Q: What surface of the target does this binder cover? The target is a DUF6984 domain-containing protein from Gammaproteobacteria, and the binder is an antibody Fv.

Target sequence: MRSPSSKEVQILSLLLKKAGLDFCATTLEVEPMNDGRMGSLKIGKNHELRSFGSQVAEEQYTDNDGVPFIASLYLDKEGMPYELDIWKVDFSETEVLNGNS

Starting design: VH: EVQLVESGGALVQPGRSLRLSCAASGFLIILYEMHWVRQAPGKGLEWVSGIDGLGTIIGYADSVKGRFTISRDNAKNSLYLQVNSLRAEDTALYYCVKGSPWRRSYDGRFRRFDYWGQGTLVTVSS VL: DIVMTQFPLSLPVTPGEPASISCRSSQSLLDSDGNSLLDWYLQKPGQSPQLLIYLVSNRFSGVPDRFSGSGSGTDFTLKISRVEAEDVGVYYCMQGRELYTFGQGTRLEIK

This is the structural model for those sequences.
């Protein structure tokens, strides 16, 4: 687990605000998912013991290569932040999140 | 914000064809499942067809299979429904519908119809 | 095909009173994660349908908390704790387990 990067905080803060949730993105603990470097994150401890509950916010972006991606905020069944899902439409790595642009 | 504007509905005789269009704005349709849902006058809702962002997974209701073809043009941010061999029972208001983000890895999480257009009316009358 | 059956088909209600609408599926709507793939939609007079509740109990953005959903598997209920005049219209349940099927609709009216 680590703190979110500056760009991850920007995305998480927007989604938390859109969802009307009073969490501070900088205090969340995150772990990258093995998704081909698209940028999805597990949020919080004990992710494997928790389950998807709901999707509470989403926002679309255009990556540096012109390919769109969507960021979605998921909560677990207890209402706690669970995943940041980053899906880039061609499944390529998300350049803006990986610092290679 | 999100807008879906359908067009192409008309009064036609049975056996004829129409092309329905849906212009989307406020979001990129490539990111979402898109659907057509219809409602016969004074009746309930019937799902007609759906398509994923790249057109790789397409579904049709049994009532329209072989006669209707859904398609999308992501560059124009538009959804289409070709409606062929029209029958009286196809008379309905046809809604363009924005679904949830299409993700092939999230089987069973949710599928919902977030936003609906105002519909375009198809009347099939002899 | 999964058949969705709603009860009642017509529901007259006095403003300020609760309302309850039932929906039954011919097959289980449970997915592999234990979620039931059931939504509720409202079509107000002269308007397009709008999403109220997804995955049984999750209110969509902007939906008042007087709306609640419950149930699992094959039996589902939409409740309105205190009906308001703006709640009139036709309520539909929809299953998303195998393609998509709507219930017949429940027309909620003010007495």
């Amino acid at each position: 687990m680590r703190s979110p990067s500056s760009k991850e905080v920007q995305i998480l803060s927007l989604l938390l605000k859109k969802a009307g949730l009073d969490f501070c993105a900088t205090t969340l603990e995150v772990e990258p998912m093995n998704d081909g470097r698209m940028g999805s994150l597990k949020i919080g401890k004990n992710h494997e013991l928790r389950s998807f509950g709901s999707q509470v916010a989403e926002e679309q972006y255009t990556d540096n290569d012109g390919v769109p991606f969507i960021a979605s905020l998921y909560l677990d069944k207890e209402g706690m932040p669970y995943e940041l899902d980053i899906w880039k439409v061609d499944f390529s790595e998300t350049e803006v999140l990986n610092g290679n642009s | 914000e999100v807008q879906l504007v359908e067009s192409g509905g008309a009064l036609v005789q049975p056996g004829r064809s129409l092309r329905l269009s849906c212009a989307a704005s406020g979001f990129l349709i490539i990111l979402y499942e898109m659907h057509w849902v219809r409602q016969a006058p004074g009746k309930g809702l019937e799902w007609v067809s759906g398509i994923d962002g790249l057109g790789t997974i397409i579904g049709y209701a049994d009532s329209v299979k072989g006669r209707f073809t859904i398609s999308r043009d992501n560059a124009k941010n538009s959804l289409y429904l070709q409606v062929n061999s029209l029958r009286a029972e196809d008379t309905a208001l046809y809604y363009c519908v924005k679904g949830s983000p299409w993700r092939r890895s999230y089987d069973g999480r949710f599928r919902r119809f977030d936003y609906w257009g105002q519909g375009t009316l198809v009347t099939v009358s002899s | 095909d999964i058949v969705m059956t709603q009860f009642p088909l017509s529901l007259p209600v006095t403003p300020g009173e609760p309302a309850s609408i039932s929906c039954r599926s011919s097959q289980s709507l449970l997915d592999s994660d234990g979620n039931s793939l059931l939504d509720w939609y409202l079509q107000k007079p002269g308007q397009s349908p709008q999403l109220l509740i997804y995955l049984v109990s999750n209110r969509f953005s902007g939906v008042p908390d007087r709306f609640s959903g419950s149930g699992s598997g094959t039996d589902f209920t939409l409740k309105i704790s205190r009906v308001e005049a703006e709640d009139v219209g036709v309520y539909y349940c929809m299953q998303g387990r195998e393609l998509y099927t709507f219930g017949q609709g429940t027309r909620l009216e003010i007495k």

A: It covers a face of beta strands and neighbouring loops, where hydrophobic side chains lie among polar and charged ones. The structures and the effects of edits on their interface are all computed predictions, not measurements. Numbering is sequential along each chain. Binder residues are marked heavy or light, and all others belong to the target. Each mutant is compared with the incumbent, the best design so far.

Q: What does heavy Ile30Ser do?

A: The isoleucine, in CDR-H1, rests against Val89. The edit is predicted to destabilize the complex greatly, and the mutant cannot be placed reliably on the target. Serine is probably too small and polar to replace that hydrophobic contact.

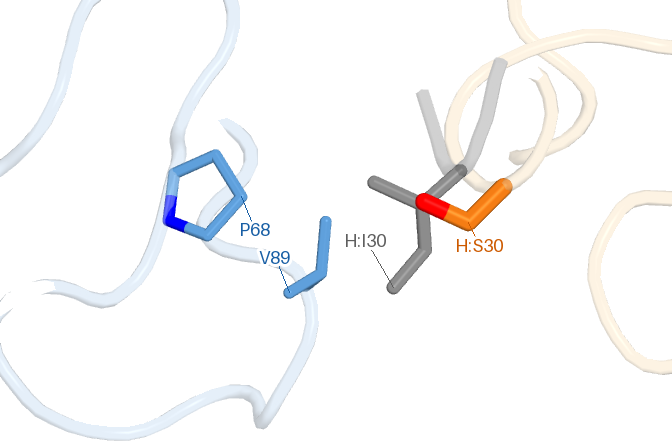
Heavy Ile30Ser beside Pro68 and Val89, with the old side chain gray, the new one orange and target residues blue. Here and below, any dashes link polar atoms that lie close in one sampled model; the text follows the consensus of the predictions, so the two can differ.

Q: And heavy Leu31Tyr, next door?

A: This leucine nestles among Gln60, Pro68, Ile70 and Trp87. A large destabilization is predicted, with no dependable binding pose. The mostly hydrophobic site may struggle to accommodate a bulky, rigid ring.

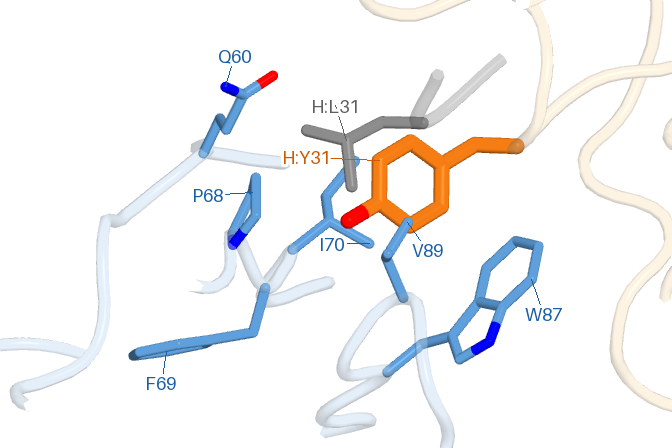
Heavy Leu31Tyr with Gln60, Pro68, Ile70 and Trp87.

Q: How does light Asn58Glu fare?

A: The asparagine, in CDR-L2, only grazes Gly53 and Ser54. Glutamate is predicted to destabilize the complex. It does pack against Ser54, but extra negative charge may be unwelcome near a face that already carries acidic residues.

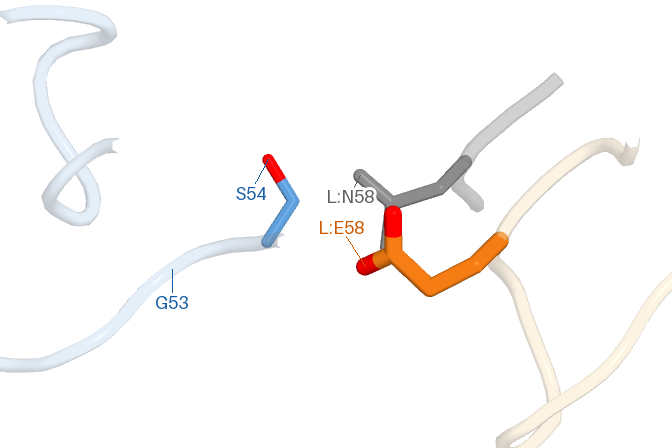
Light Asn58Glu beside Gly53 and Ser54.

Q: What about heavy Leu31Lys?

A: This replaces the leucine lying against Gln60, Pro68, Ile70 and Trp87, and the complex is predicted to be much less stable. No trustworthy pose emerges. Burying a charged amine among nonpolar side chains is the likely cost.

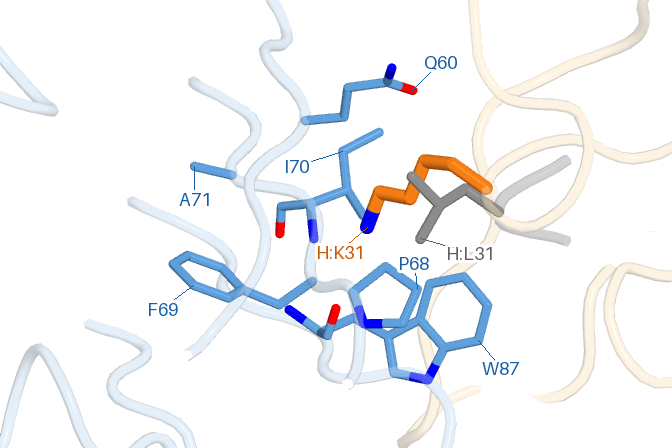
Heavy Leu31Lys laid onto the earlier design's pose, with Gln60, Pro68, Ile70 and Trp87.

Q: What happens in CDR-H3 with heavy Phe110Arg?

A: The phenylalanine leans on Phe52 and Gln55, and replacing it is predicted to destabilize the complex. Arginine keeps Gln55 and reaches Tyr74 but loses Phe52. That suggests the contact between the phenylalanine rings is worth more than what the flexible, charged chain offers.

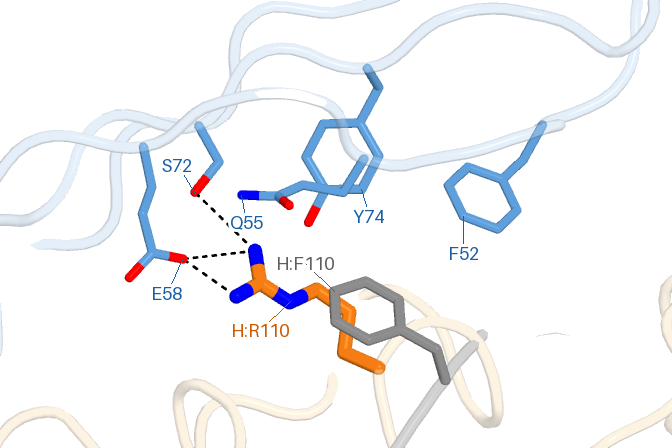
Heavy Phe110Arg with Phe52, Gln55 and Tyr74.

Q: And heavy Arg103Asn, in the same loop?

A: The arginine forms a salt bridge with Asp85 and lies against Trp87. This edit is predicted to stabilize the complex, so the mutant replaces the starting design as the incumbent. Asparagine keeps the Trp87 contact without the salt bridge. Perhaps that ion pair does not repay the cost of immobilizing a long side chain and stripping away its water.

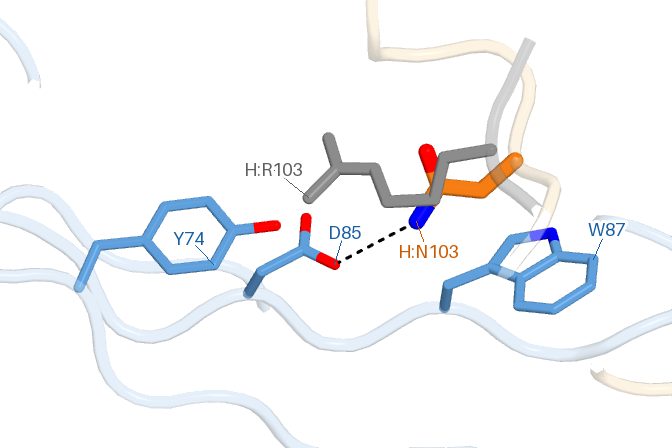
Heavy Arg103Asn with Tyr74, Asp85 and Trp87.

Q: On that background, what does heavy Leu31Glu do?

A: Here the leucine touches Gln60, Pro68 and Trp87. Glutamate is predicted to destabilize the complex severely, leaving the binding arrangement uncertain. As with lysine, a charge seems poorly suited to this site.

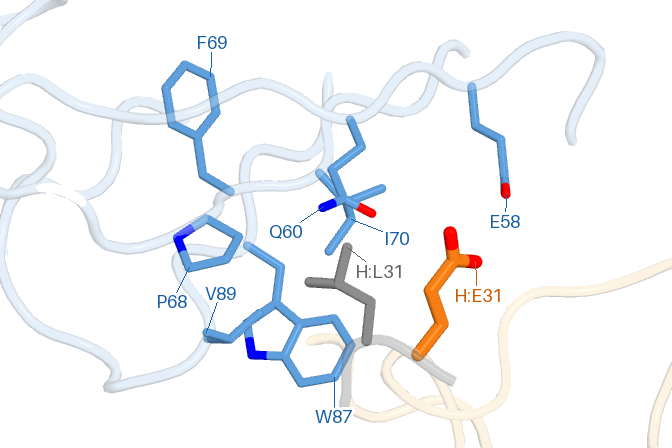
Heavy Leu31Glu with Glu58, Gln60, Pro68, Ile70 and Trp87.

Q: What about heavy Trp102Ser?

A: This CDR-H3 tryptophan packs against the target's Trp87. The prediction is a large stabilization, and the edit joins heavy Arg103Asn in the incumbent. Serine still touches Trp87, while heavy Leu54 gains contact with Trp87 and heavy Pro101 with Glu58. Removing the bulky indole plausibly lets the surrounding loops settle closer to the target.

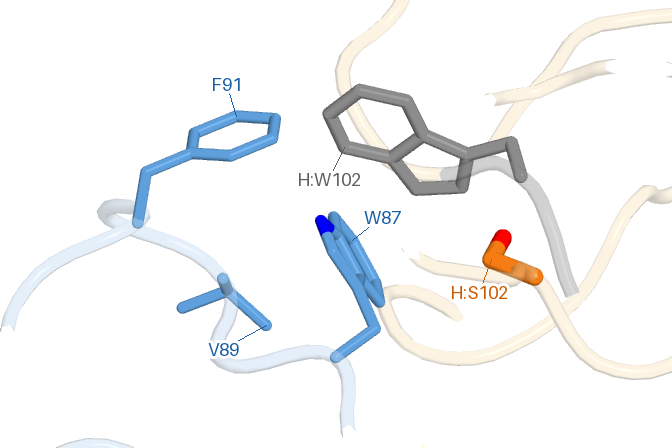
Heavy Trp102Ser with Trp87, Val89 and Phe91.

Q: How does light Gly34Ser compare?

A: The glycine, in CDR-L1, hydrogen bonds to Lys77 through its backbone. Predicted stability is essentially unchanged, so the incumbent stays. Serine keeps that bond, which needs no particular side chain. A salt bridge also appears between heavy Arg112 and Glu58, without evident net benefit.

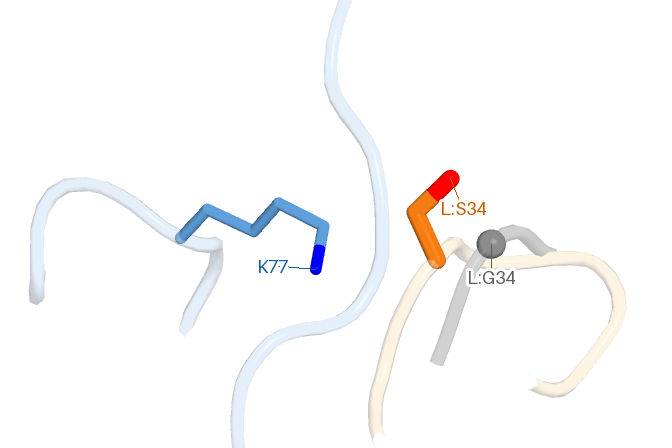
Light Gly34Ser beside Lys77.

Q: What happens with heavy Leu28Ser?

A: This CDR-H1 leucine lies against Gln60 and Pro68, and its backbone hydrogen bonds to Gln60. Serine is predicted to destabilize the complex. The backbone bond survives but the packing disappears, and a new hydrogen bond from heavy Asn103 to Asp85 apparently cannot make up the loss.

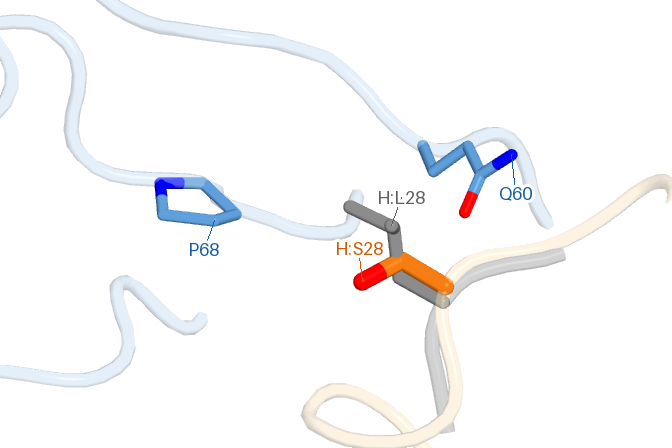
Heavy Leu28Ser beside Gln60 and Pro68.

Q: And heavy Ser102Asn?

A: The incumbent's serine touches Trp87. Exchanging it for asparagine is predicted to stabilize the complex, and this mutant becomes the incumbent. Asparagine touches the same residue, so the contacts do not explain the gain. Its amide may fill the space better than serine without the crowding of tryptophan.

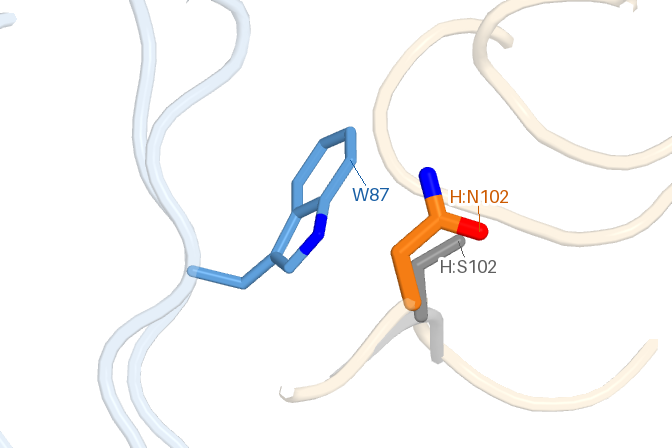
Heavy Ser102Asn beside Trp87.

Q: What does heavy Leu31Arg do?

A: The leucine now contacts Gln60, Pro68, Phe69, Ile70 and Trp87. Arginine is predicted to destabilize the complex greatly, and the mutant has no reliable pose. Its length and charge probably conflict with this nonpolar site, much as lysine's do.

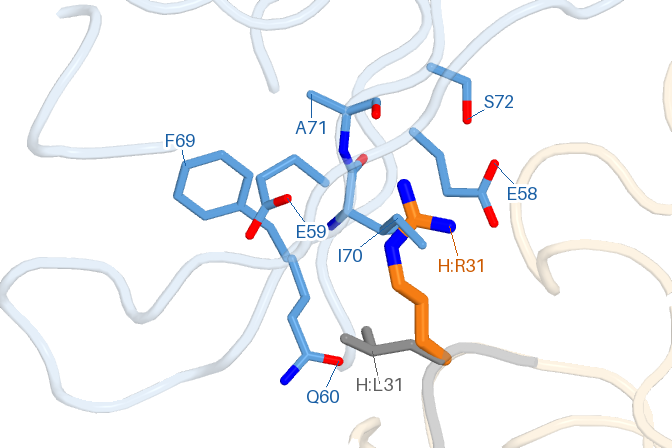
Heavy Leu31Arg laid onto the earlier design's pose, with Glu58, Gln60, Phe69 and Ile70.

Q: How about heavy Leu28Pro?

A: The leucine supplies packing against Gln60 and Pro68, plus the backbone bond to Gln60. With proline, the predicted destabilization is large. It still touches Gln60 but loses both Pro68 and the hydrogen bond. Proline lacks a backbone NH and restricts loop shape, which may explain why it costs more than serine.

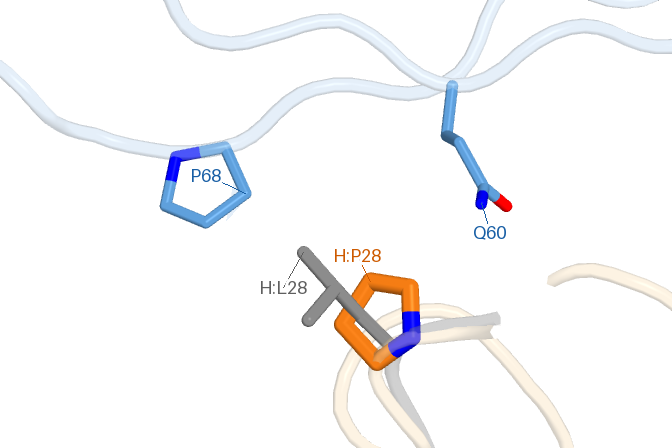
Heavy Leu28Pro beside Gln60 and Pro68.

Q: What does heavy Leu31Tyr do now that CDR-H3 has changed?

A: It replaces the leucine held among Gln60, Pro68, Phe69, Ile70 and Trp87, and again it is predicted to destabilize the complex strongly. This time there is a pose to interpret. Tyrosine keeps those neighbours and adds Val89, while light Tyr54 and light Asn58 gain contact with Ser54. However, heavy Pro101 loses Glu58 and Ile70. The larger ring may wedge part of CDR-H3 off the target, so added contacts need not mean a better fit.

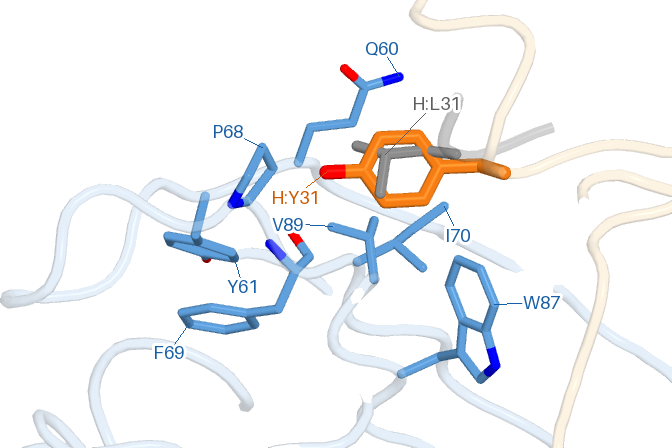
Heavy Leu31Tyr with Gln60, Pro68, Phe69, Ile70, Trp87 and Val89.

Q: And heavy Leu54Gly?

A: This CDR-H2 leucine rests on Trp87 and Phe91. The edit is predicted to leave the complex about as stable as before, and it is not carried forward. Glycine only brushes Trp87, which suggests the leucine's packing contributes little overall.

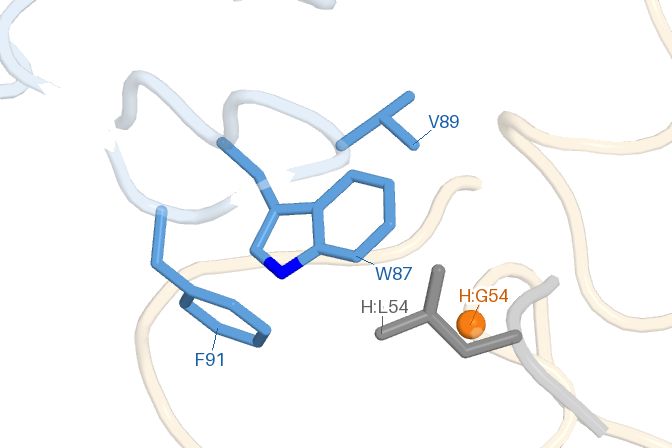
Heavy Leu54Gly with Trp87, Val89 and Phe91.

Q: Which design comes out best overall?

A: The one carrying heavy Trp102Asn/Arg103Asn, edits that together are predicted to stabilize the complex greatly relative to the start. Its interface is modelled with confidence.

Final design: VH: EVQLVESGGALVQPGRSLRLSCAASGFLIILYEMHWVRQAPGKGLEWVSGIDGLGTIIGYADSVKGRFTISRDNAKNSLYLQVNSLRAEDTALYYCVKGSPNNRSYDGRFRRFDYWGQGTLVTVSS VL: DIVMTQFPLSLPVTPGEPASISCRSSQSLLDSDGNSLLDWYLQKPGQSPQLLIYLVSNRFSGVPDRFSGSGSGTDFTLKISRVEAEDVGVYYCMQGRELYTFGQGTRLEIK

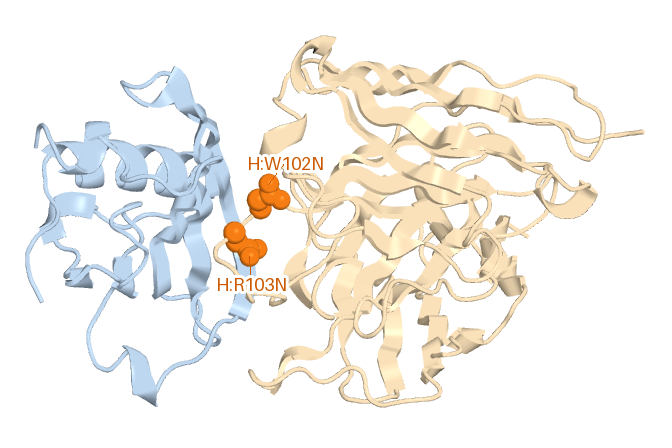
The whole final complex, with the target pale blue, the binder pale orange and the side chains of heavy Trp102Asn/Arg103Asn as orange spheres.

Q: So what does this target want from a binder?

A: The predictions favor aliphatic side chains in CDR-H1: heavy Leu28 against Gln60 and Pro68 with its backbone bond intact, heavy Ile30 against Val89, and heavy Leu31 among Pro68, Ile70 and Trp87. In CDR-H3, they favor aromatic heavy Phe110 against Phe52 and compact, neutral polar residues at heavy 102 and 103, where asparagine is the best of those tried.

Heavy Tyr32 and heavy Pro101 cover Glu58 and Ile70 in the final model, and heavy Arg109 pairs with Glu83, though no mutant tests these positions. Heavy 54 tolerates glycine, and light 34 tolerates serine.

The predictions argue against charge or tyrosine at heavy 31, serine at heavy 28 or 30, proline at heavy 28, tryptophan at heavy 102, arginine at heavy 103 or 110, and glutamate at light 58.